Scientist: The target is L-rhamnose mutarotase from Clostridia: MRVGFKLKLKNENVQEEYKKRHDQLWPEMLEVLDKAGIKNYSIWNSGQDLFGYYEVEDLDYSDRVQAESEIVAKWNVYMQDLLESRVDDDSNVFPVKEAMDLMFYKK

The starting binder is this nanobody, with each chain numbered sequentially: QLQLVESGGGLVQAGGSMRLSCAASRNLIAGYMGWHRQAPGKQRELVAKILGDVPDYADSVKGRFTISRDNTKNTVYLQMNSLKVEDTAVYYCAAYLFNSEDPYWGQGTQVTVSS

The two are predicted to dock like this:
Amino acid sequence: MRVGFKLKLKNENVQEEYKKRHDQLWPEMLEVLDKAGIKNYSIWNSGQDLFGYYEVEDLDYSDRVQAESEIVAKWNVYMQDLLESRVDDDSNVFPVKEAMDLMFYKK
Amino acid sequence: QLQLVESGGGLVQAGGSMRLSCAASRNLIAGYMGWHRQAPGKQRELVAKILGDVPDYADSVKGRFTISRDNTKNTVYLQMNSLKVEDTAVYYCAAYLFNSEDPYWGQGTQVTVSS
Repeated sequence: MRVGFKLKLKNENVQEEYKKRHDQLWPEMLEVLDKAGIKNYSIWNSGQDLFGYYEVEDLDYSDRVQAESEIVAKWNVYMQDLLESRVDDDSNVFPVKEAMDLMFYKK
Repeated sequence: QLQLVESGGGLVQAGGSMRLSCAASRNLIAGYMGWHRQAPGKQRELVAKILGDVPDYADSVKGRFTISRDNTKNTVYLQMNSLKVEDTAVYYCAAYLFNSEDPYWGQGTQVTVSS
């Protein structure tokens, strides 16, 4: 299964720090990604936009492994200062991955 | 499916205290959980949120309200102290999963602070 998602950086001044933190990804976080079955994971940046892509055989299992992980919780706290929080009708509070539709695939 | 069930609302006198609970149907430690409130004629506003064990608060409730979670019960609490009449609202529990575009909302619980 191919998953595409979008995030937004808080501003353009944090691009280098975002890359640095991922270049130094915690070994425990790599273990979580492996346990979740995530493969071919890449994140791309243009301006404030982040575009993620990964492949997984069982998305529900992958989501559960990540949702229940204390390491993912700590990573999300660690990265929170670089990401724009969602604004909704009532109030904003959280960075949210926006799902993207797959428009084309060539093996 | 994620379900959120709120409890603990009611009537309290100004200066009093009240504790709200929100039970989630599964473990959400890596996601955000929080409390919002909506007073009559006003927009719904964030009161407090928690990610992992790290809380954050709206300025209007700092020092009076405390958010906490018990991961063994999948439950988030809002302890409200030194309550004011302006705290009167429907309080909603919300959960934002890391891969969800929309929050999950509880049913809401009424908190009424009388002078």

Colleague: All structures and outcomes here are computed predictions, not measurements.

Scientist: What are the binder substitutions isoleucine 29 to leucine and tyrosine 96 to methionine likely to do to binding?

Colleague: Likely nothing, so the start remains the running best. In CDR1, Leu29 still lies against target Glu68 and Glu70, adding Ser69 and a backbone hydrogen bond to Ala67. In CDR3, Met96 keeps the tyrosine's contact with target Phe94 but loses Val93. The small gains and losses may cancel.

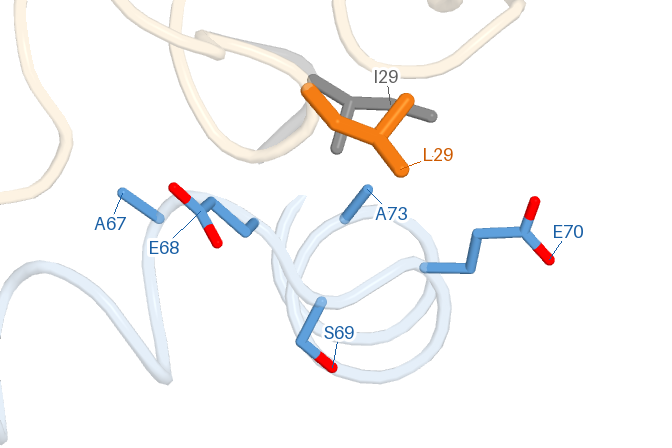
Isoleucine 29 to leucine near target Ala67 to Glu70, with the old side chain gray, the new one orange and target residues blue. Dashes in these pictures mark polar contacts in a single prediction; a bond that most other predictions lack is treated as absent in the text.

Scientist: Do phenylalanine 98 to tyrosine and serine 100 to phenylalanine make a better or a worse binder?

Colleague: Neither; predicted binding stays comparable, and they are not kept. Binder residue 98 trades target Gln66 and Ala67 for Asn76 and Lys97. Where Ser100 only grazes the surface, Phe100 meets target Val3, Phe5 and Lys97 through Ala99. The contacts don't explain why this extra packing brings no gain.

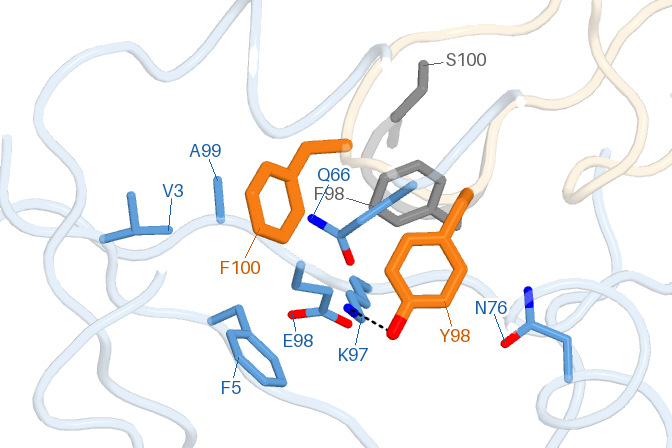
Phenylalanine 98 to tyrosine and serine 100 to phenylalanine, with target Val3, Phe5, Asn76 and Lys97.

Scientist: Should lysine 49 to proline and valine 54 to leucine go into affinity maturation?

Colleague: No; they are predicted to undermine binding severely, leaving no reliable pose. In the starting CDR2, Lys49 rests on target Val93 and hydrogen-bonds to its backbone, while Val54 touches target Val77. Proline cannot donate that bond and may distort the strand, though the larger leucine could also contribute.

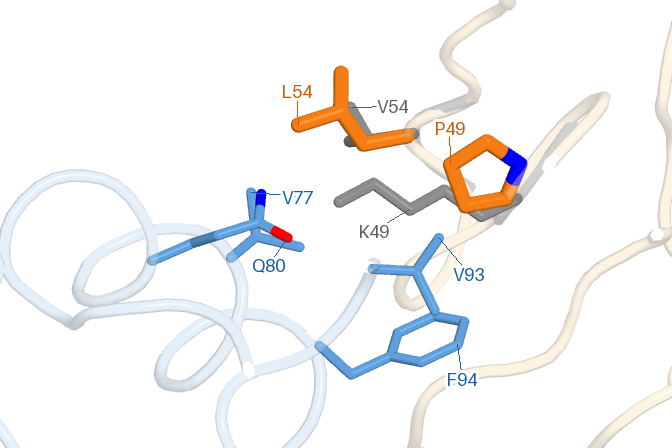
Lysine 49 to proline and valine 54 to leucine, overlaid on the earlier pose near target Val77 and Val93.

Scientist: What is the likely effect of alanine 30 to arginine with tyrosine 96 to methionine?

Colleague: Much weaker predicted binding, with no dependable placement. Binder Ala30 nestles among target Ala67, Val72 and Ala73, its backbone bonding to Ala67 and Asn76. Since Met96 is tolerated in the first candidate, I suspect the arginine, which is probably too large for that space.

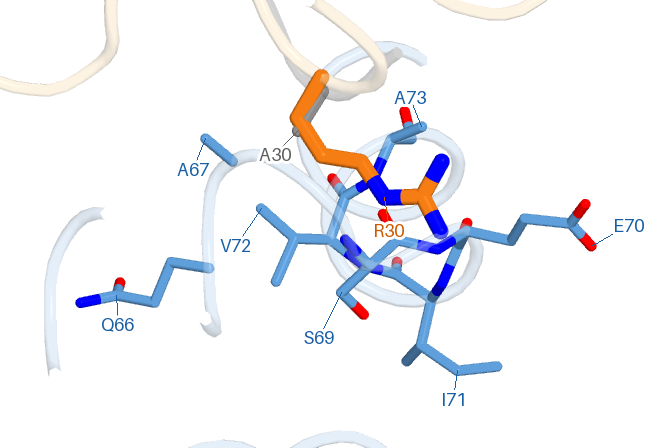
Alanine 30 to arginine, overlaid on the earlier pose near target Ala67, Val72 and Ala73.

Scientist: Is the binder better or worse with leucine 51 to histidine and glutamate 101 to glycine?

Colleague: Far worse in the prediction, and its pose is uncertain. Binder Leu51 covers target Asn76 and Val77, which a polar ring may do poorly. Binder Glu101 touches target Glu98 and hydrogen-bonds with Arg86 and Ala99; glycine might loosen that loop. Either substitution could be responsible.

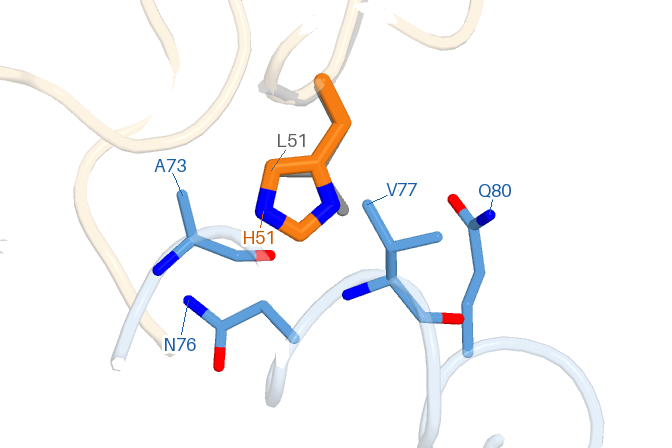
Leucine 51 to histidine, overlaid on the earlier pose near target Asn76 and Val77.

Scientist: Should tyrosine 32 to leucine and asparagine 99 to aspartate be carried forward?

Colleague: No; computed binding falls sharply, and no trustworthy complex emerges. Binder Tyr32 hydrogen-bonds to target Gln80 and leans on Phe94 and Pro95, and leucine lacks both its hydroxyl and its ring. Binder Asn99 bonds to target Asp63, so aspartate would probably bring two negative charges together.

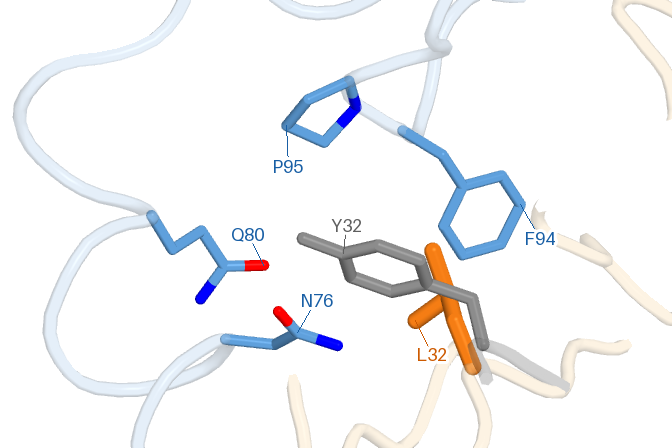
Tyrosine 32 to leucine, overlaid on the earlier pose near target Gln80, Phe94 and Pro95.

Scientist: What are alanine 30 to valine and tyrosine 96 to leucine likely to do?

Colleague: They are expected to diminish binding greatly, with the pose unresolved. Even valine may crowd the target helices around binder Ala30, consistent with the arginine candidate. But Leu96 also replaces a ring lying on target Val93 and Phe94, so the cause isn't isolated.

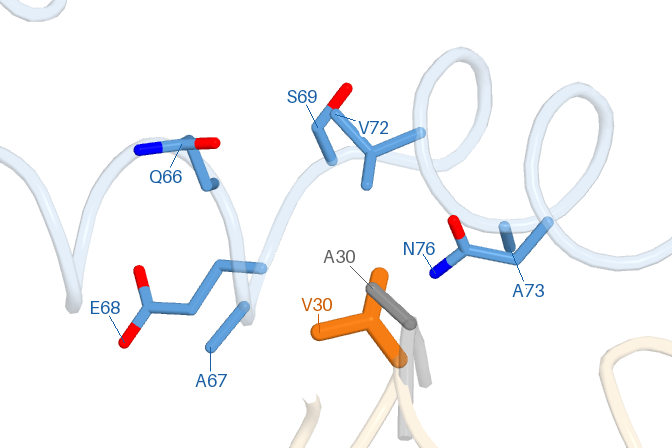
Alanine 30 to valine, overlaid on the earlier pose near target Ala67, Val72 and Asn76.

Scientist: Do tyrosine 32 to asparagine and aspartate 102 to glutamate give a better or a worse binder?

Colleague: A much worse one, as modelled, with no credible placement. Binder Asp102 only brushes target Arg86, and glutamate preserves its charge. Suspicion therefore falls on Asn32, probably too short to span target Gln80, Phe94 and Pro95 as tyrosine does.

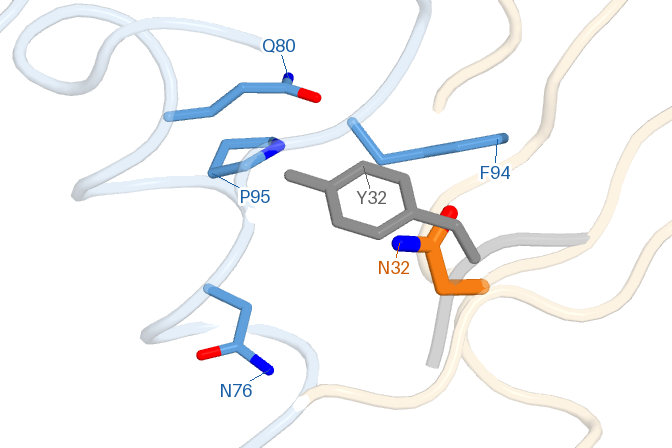
Tyrosine 32 to asparagine, overlaid on the earlier pose near target Gln80, Phe94 and Pro95.

Scientist: Do leucine 51 to aspartate and aspartate 102 to asparagine belong in affinity maturation?

Colleague: No; predicted binding suffers badly, and the pose is unreliable. Replacing the leucine against target Asn76 and Val77 with a carboxylate could bury an unpaired charge. Binder Asn102 also removes a negative charge near target Arg86, though that contact is marginal.

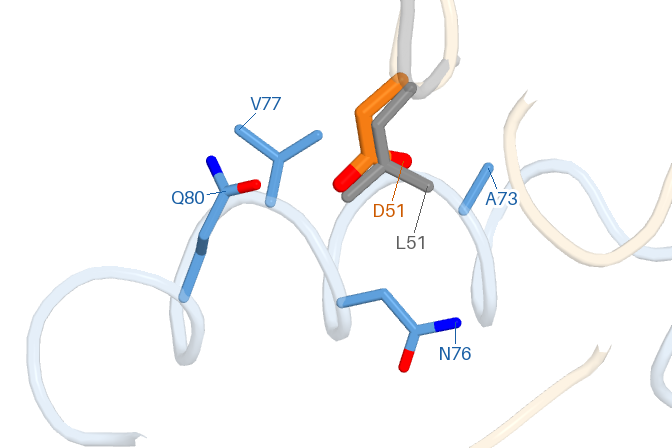
Leucine 51 to aspartate, overlaid on the earlier pose near target Asn76 and Val77.

Scientist: How are tyrosine 32 to leucine and leucine 51 to threonine likely to affect binding?

Colleague: A large loss is predicted, without a settled pose. Binder Tyr32 and Leu51 together cover target Asn76, Val77 and Gln80 on one helix, and smaller side chains may leave it poorly packed. The start is still the running best.

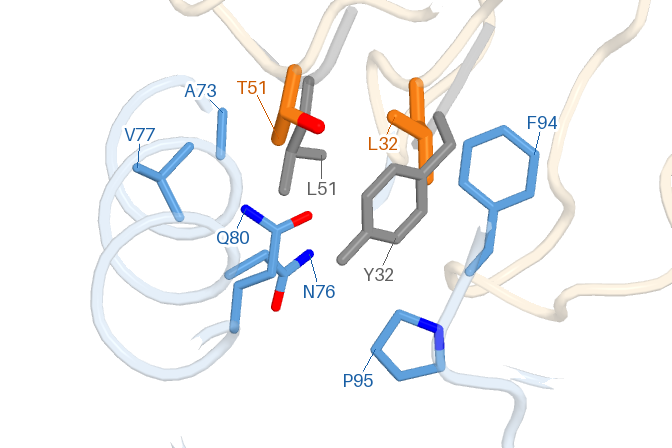
Tyrosine 32 to leucine and leucine 51 to threonine, overlaid on the earlier pose near target Val77, Gln80 and Phe94.

Scientist: Would asparagine 99 to arginine and glutamate 101 to proline make the binder better or worse?

Colleague: Better, by prediction, and this candidate becomes the running best. Binder Arg99 turns the hydrogen bond with target Asp63 into a salt bridge and reaches Leu59. Binder Pro101 keeps the backbone bond to target Arg86 while giving up Glu98 and Ala99, and binder Ile29 gains a backbone bond to target Ala67. Charge pairing and a stiffer loop may both help.

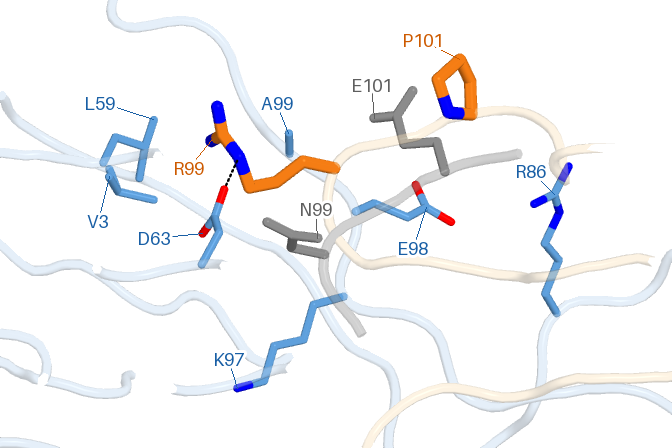
Asparagine 99 to arginine and glutamate 101 to proline, with target Leu59, Asp63 and Arg86.

Scientist: Should glycine 31 to leucine and aspartate 102 to glycine be added to that design?

Colleague: Yes; they boost predicted binding greatly, and both join the running best. Binder Gly31 has no stable contact, whereas Leu31 rests against target Ala67. Binder residue 102 still only skims target Arg86, but binder Arg99 gains a hydrogen bond to target Tyr54. Leucine may fill a gap while glycine lets CDR3 settle; their shares can't be separated.

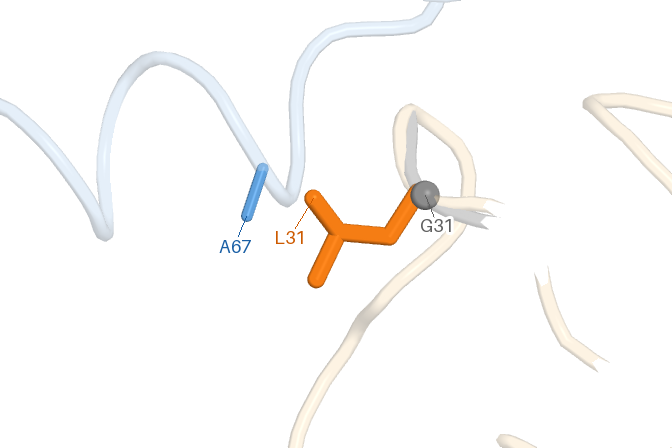
Glycine 31 to leucine beside target Ala67.

Scientist: What are tyrosine 96 to arginine and arginine 99 to asparagine likely to do from there?

Colleague: Diminish binding greatly, the prediction says, and the pose shifts. In the running best, Arg99 lies against target Val3, Phe5, Leu59 and Ala99 and bonds with Tyr54, Asp63 and the Lys97 backbone. Asparagine merely grazes Lys97. Binder Arg96 keeps target Phe94 and gains a salt bridge with Asp88, which apparently cannot compensate.

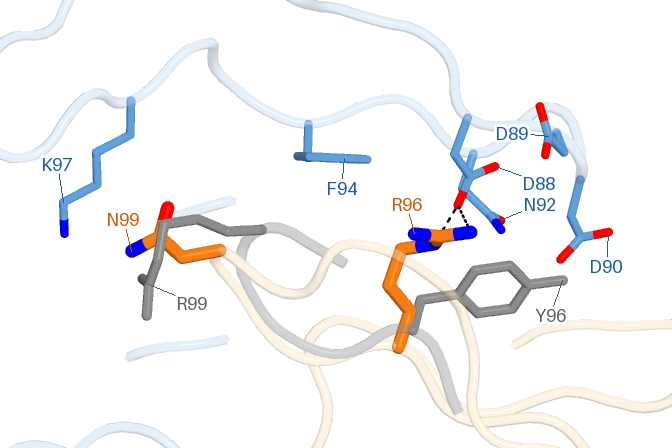
Tyrosine 96 to arginine and arginine 99 to asparagine near target Asp88, Phe94 and Lys97, with the old binder overlaid on the new pose.

Scientist: Is the binder better or worse with arginine 99 to asparagine and serine 100 to arginine?

Colleague: Worse, as computed. Binder Asn99 hardly reaches target Leu59, Asp63 and Ala99. Binder Arg100 loses serine's backbone bond to target Arg86 and finds no steady partner. A positive charge one position along seems no replacement for a well-placed one.

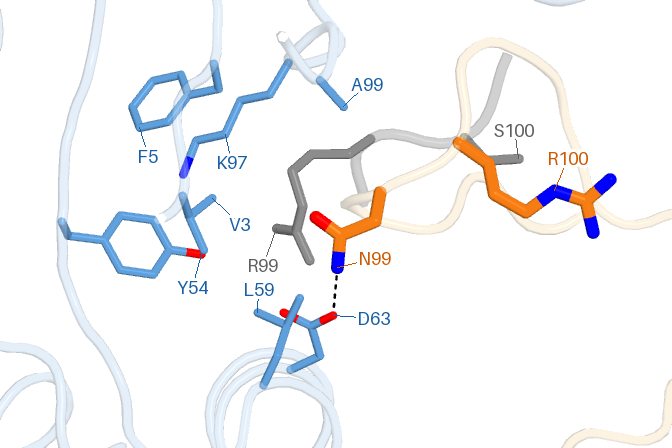
Arginine 99 to asparagine and serine 100 to arginine, with target Tyr54, Leu59 and Asp63.

Scientist: Should tyrosine 32 to aspartate and leucine 51 to phenylalanine go into affinity maturation?

Colleague: No; they are predicted to weaken binding drastically, leaving no convincing pose. Binder Asp32 would put a charge where the ring meets nonpolar target Phe94 and Pro95. Binder Phe51 stays hydrophobic but may be too bulky against target Asn76 and Val77.

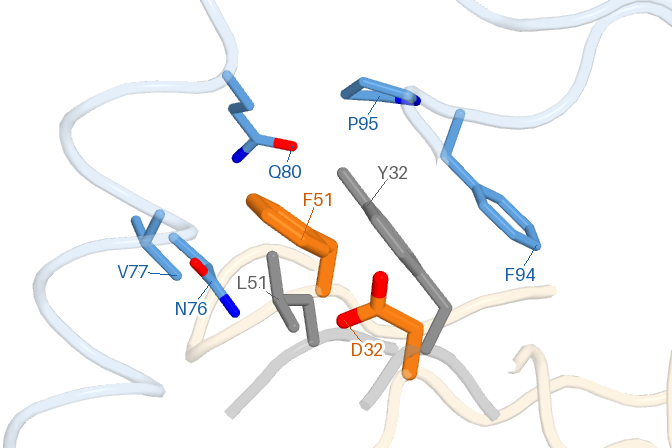
Tyrosine 32 to aspartate and leucine 51 to phenylalanine, overlaid on the earlier pose near target Val77, Gln80 and Phe94.

Scientist: What is the likely effect of isoleucine 29 to glycine with arginine 99 to glycine?

Colleague: A steep drop in expected binding, with the placement uncertain. The binder loses both the side chain lying on target Glu68 and Ser69 and the one reaching Tyr54 and Asp63. The glycines may also make both loops more mobile.

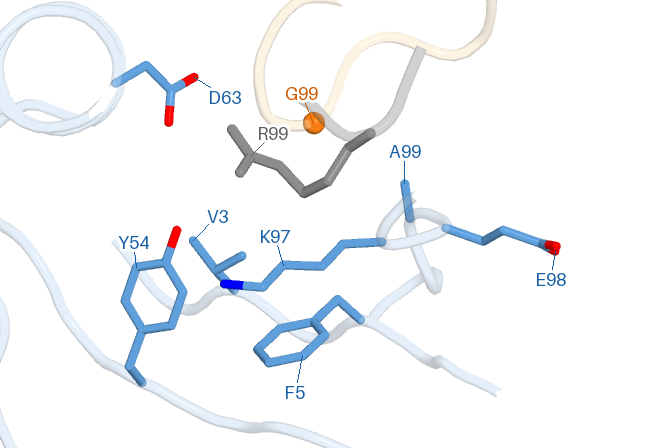
Arginine 99 to glycine, overlaid on the earlier pose near target Phe5, Tyr54 and Asp63.

Scientist: Do leucine 31 to asparagine and arginine 99 to asparagine make a better or a worse binder?

Colleague: A far worse one in the prediction. Binder Asn31 scarcely meets target Ala67, and Asn99 retains only a hydrogen bond to target Asp63. Binder Phe98 also slips from target Asp63 and Gln66 to Asn76. A new salt bridge between binder Arg44 and target Asp90 seems insufficient to offset the lost packing.

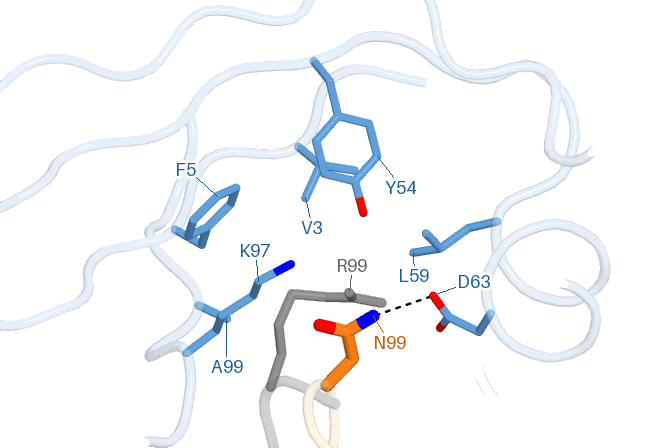
Arginine 99 to asparagine, with target Tyr54, Leu59 and Asp63.

Scientist: Which design is best overall?

Colleague: The one combining glycine 31 to leucine, asparagine 99 to arginine, glutamate 101 to proline and aspartate 102 to glycine. It is predicted to bind far better than the start, with a confidently modelled interface: QLQLVESGGGLVQAGGSMRLSCAASRNLIALYMGWHRQAPGKQRELVAKILGDVPDYADSVKGRFTISRDNTKNTVYLQMNSLKVEDTAVYYCAAYLFRSPGPYWGQGTQVTVSS

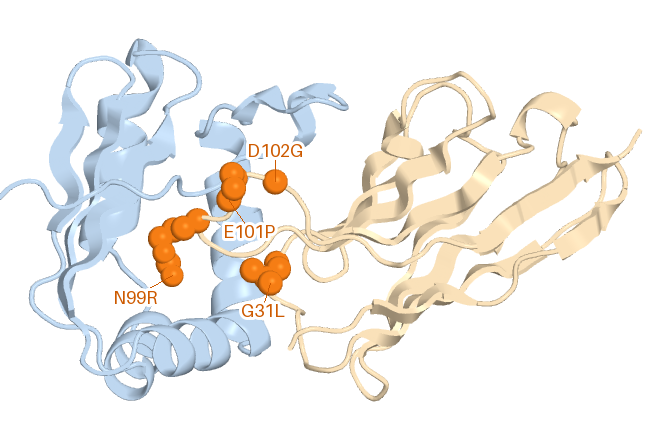
The final complex, with the target pale blue, the binder pale orange and side chains that differ from the start as orange spheres.

Scientist: What does this target want from a binder?

Colleague: The predictions favor a long, positive side chain at binder position 99, where arginine pairs with target Asp63, bonds to Tyr54 and lies against Val3, Phe5 and Leu59. They favor proline at 101 and glycine at 102 alongside it, perhaps for loop shape. In CDR1, they favor aliphatic residues at 29 and 31 flanking a small alanine at 30, close against the target around Ala67. Binder Tyr32 supplies a ring and hydroxyl for target Phe94, Pro95 and Gln80, binder Leu51 a medium hydrophobic side chain for target Val77, and binder Lys49 a donor for the target's Val93 backbone.

They argue against enlarging binder residue 30, shortening Arg99, or replacing Tyr32, Lys49 or Leu51, and added contacts alone need not help. Every candidate carries paired substitutions, so these preferences for single positions remain inferences.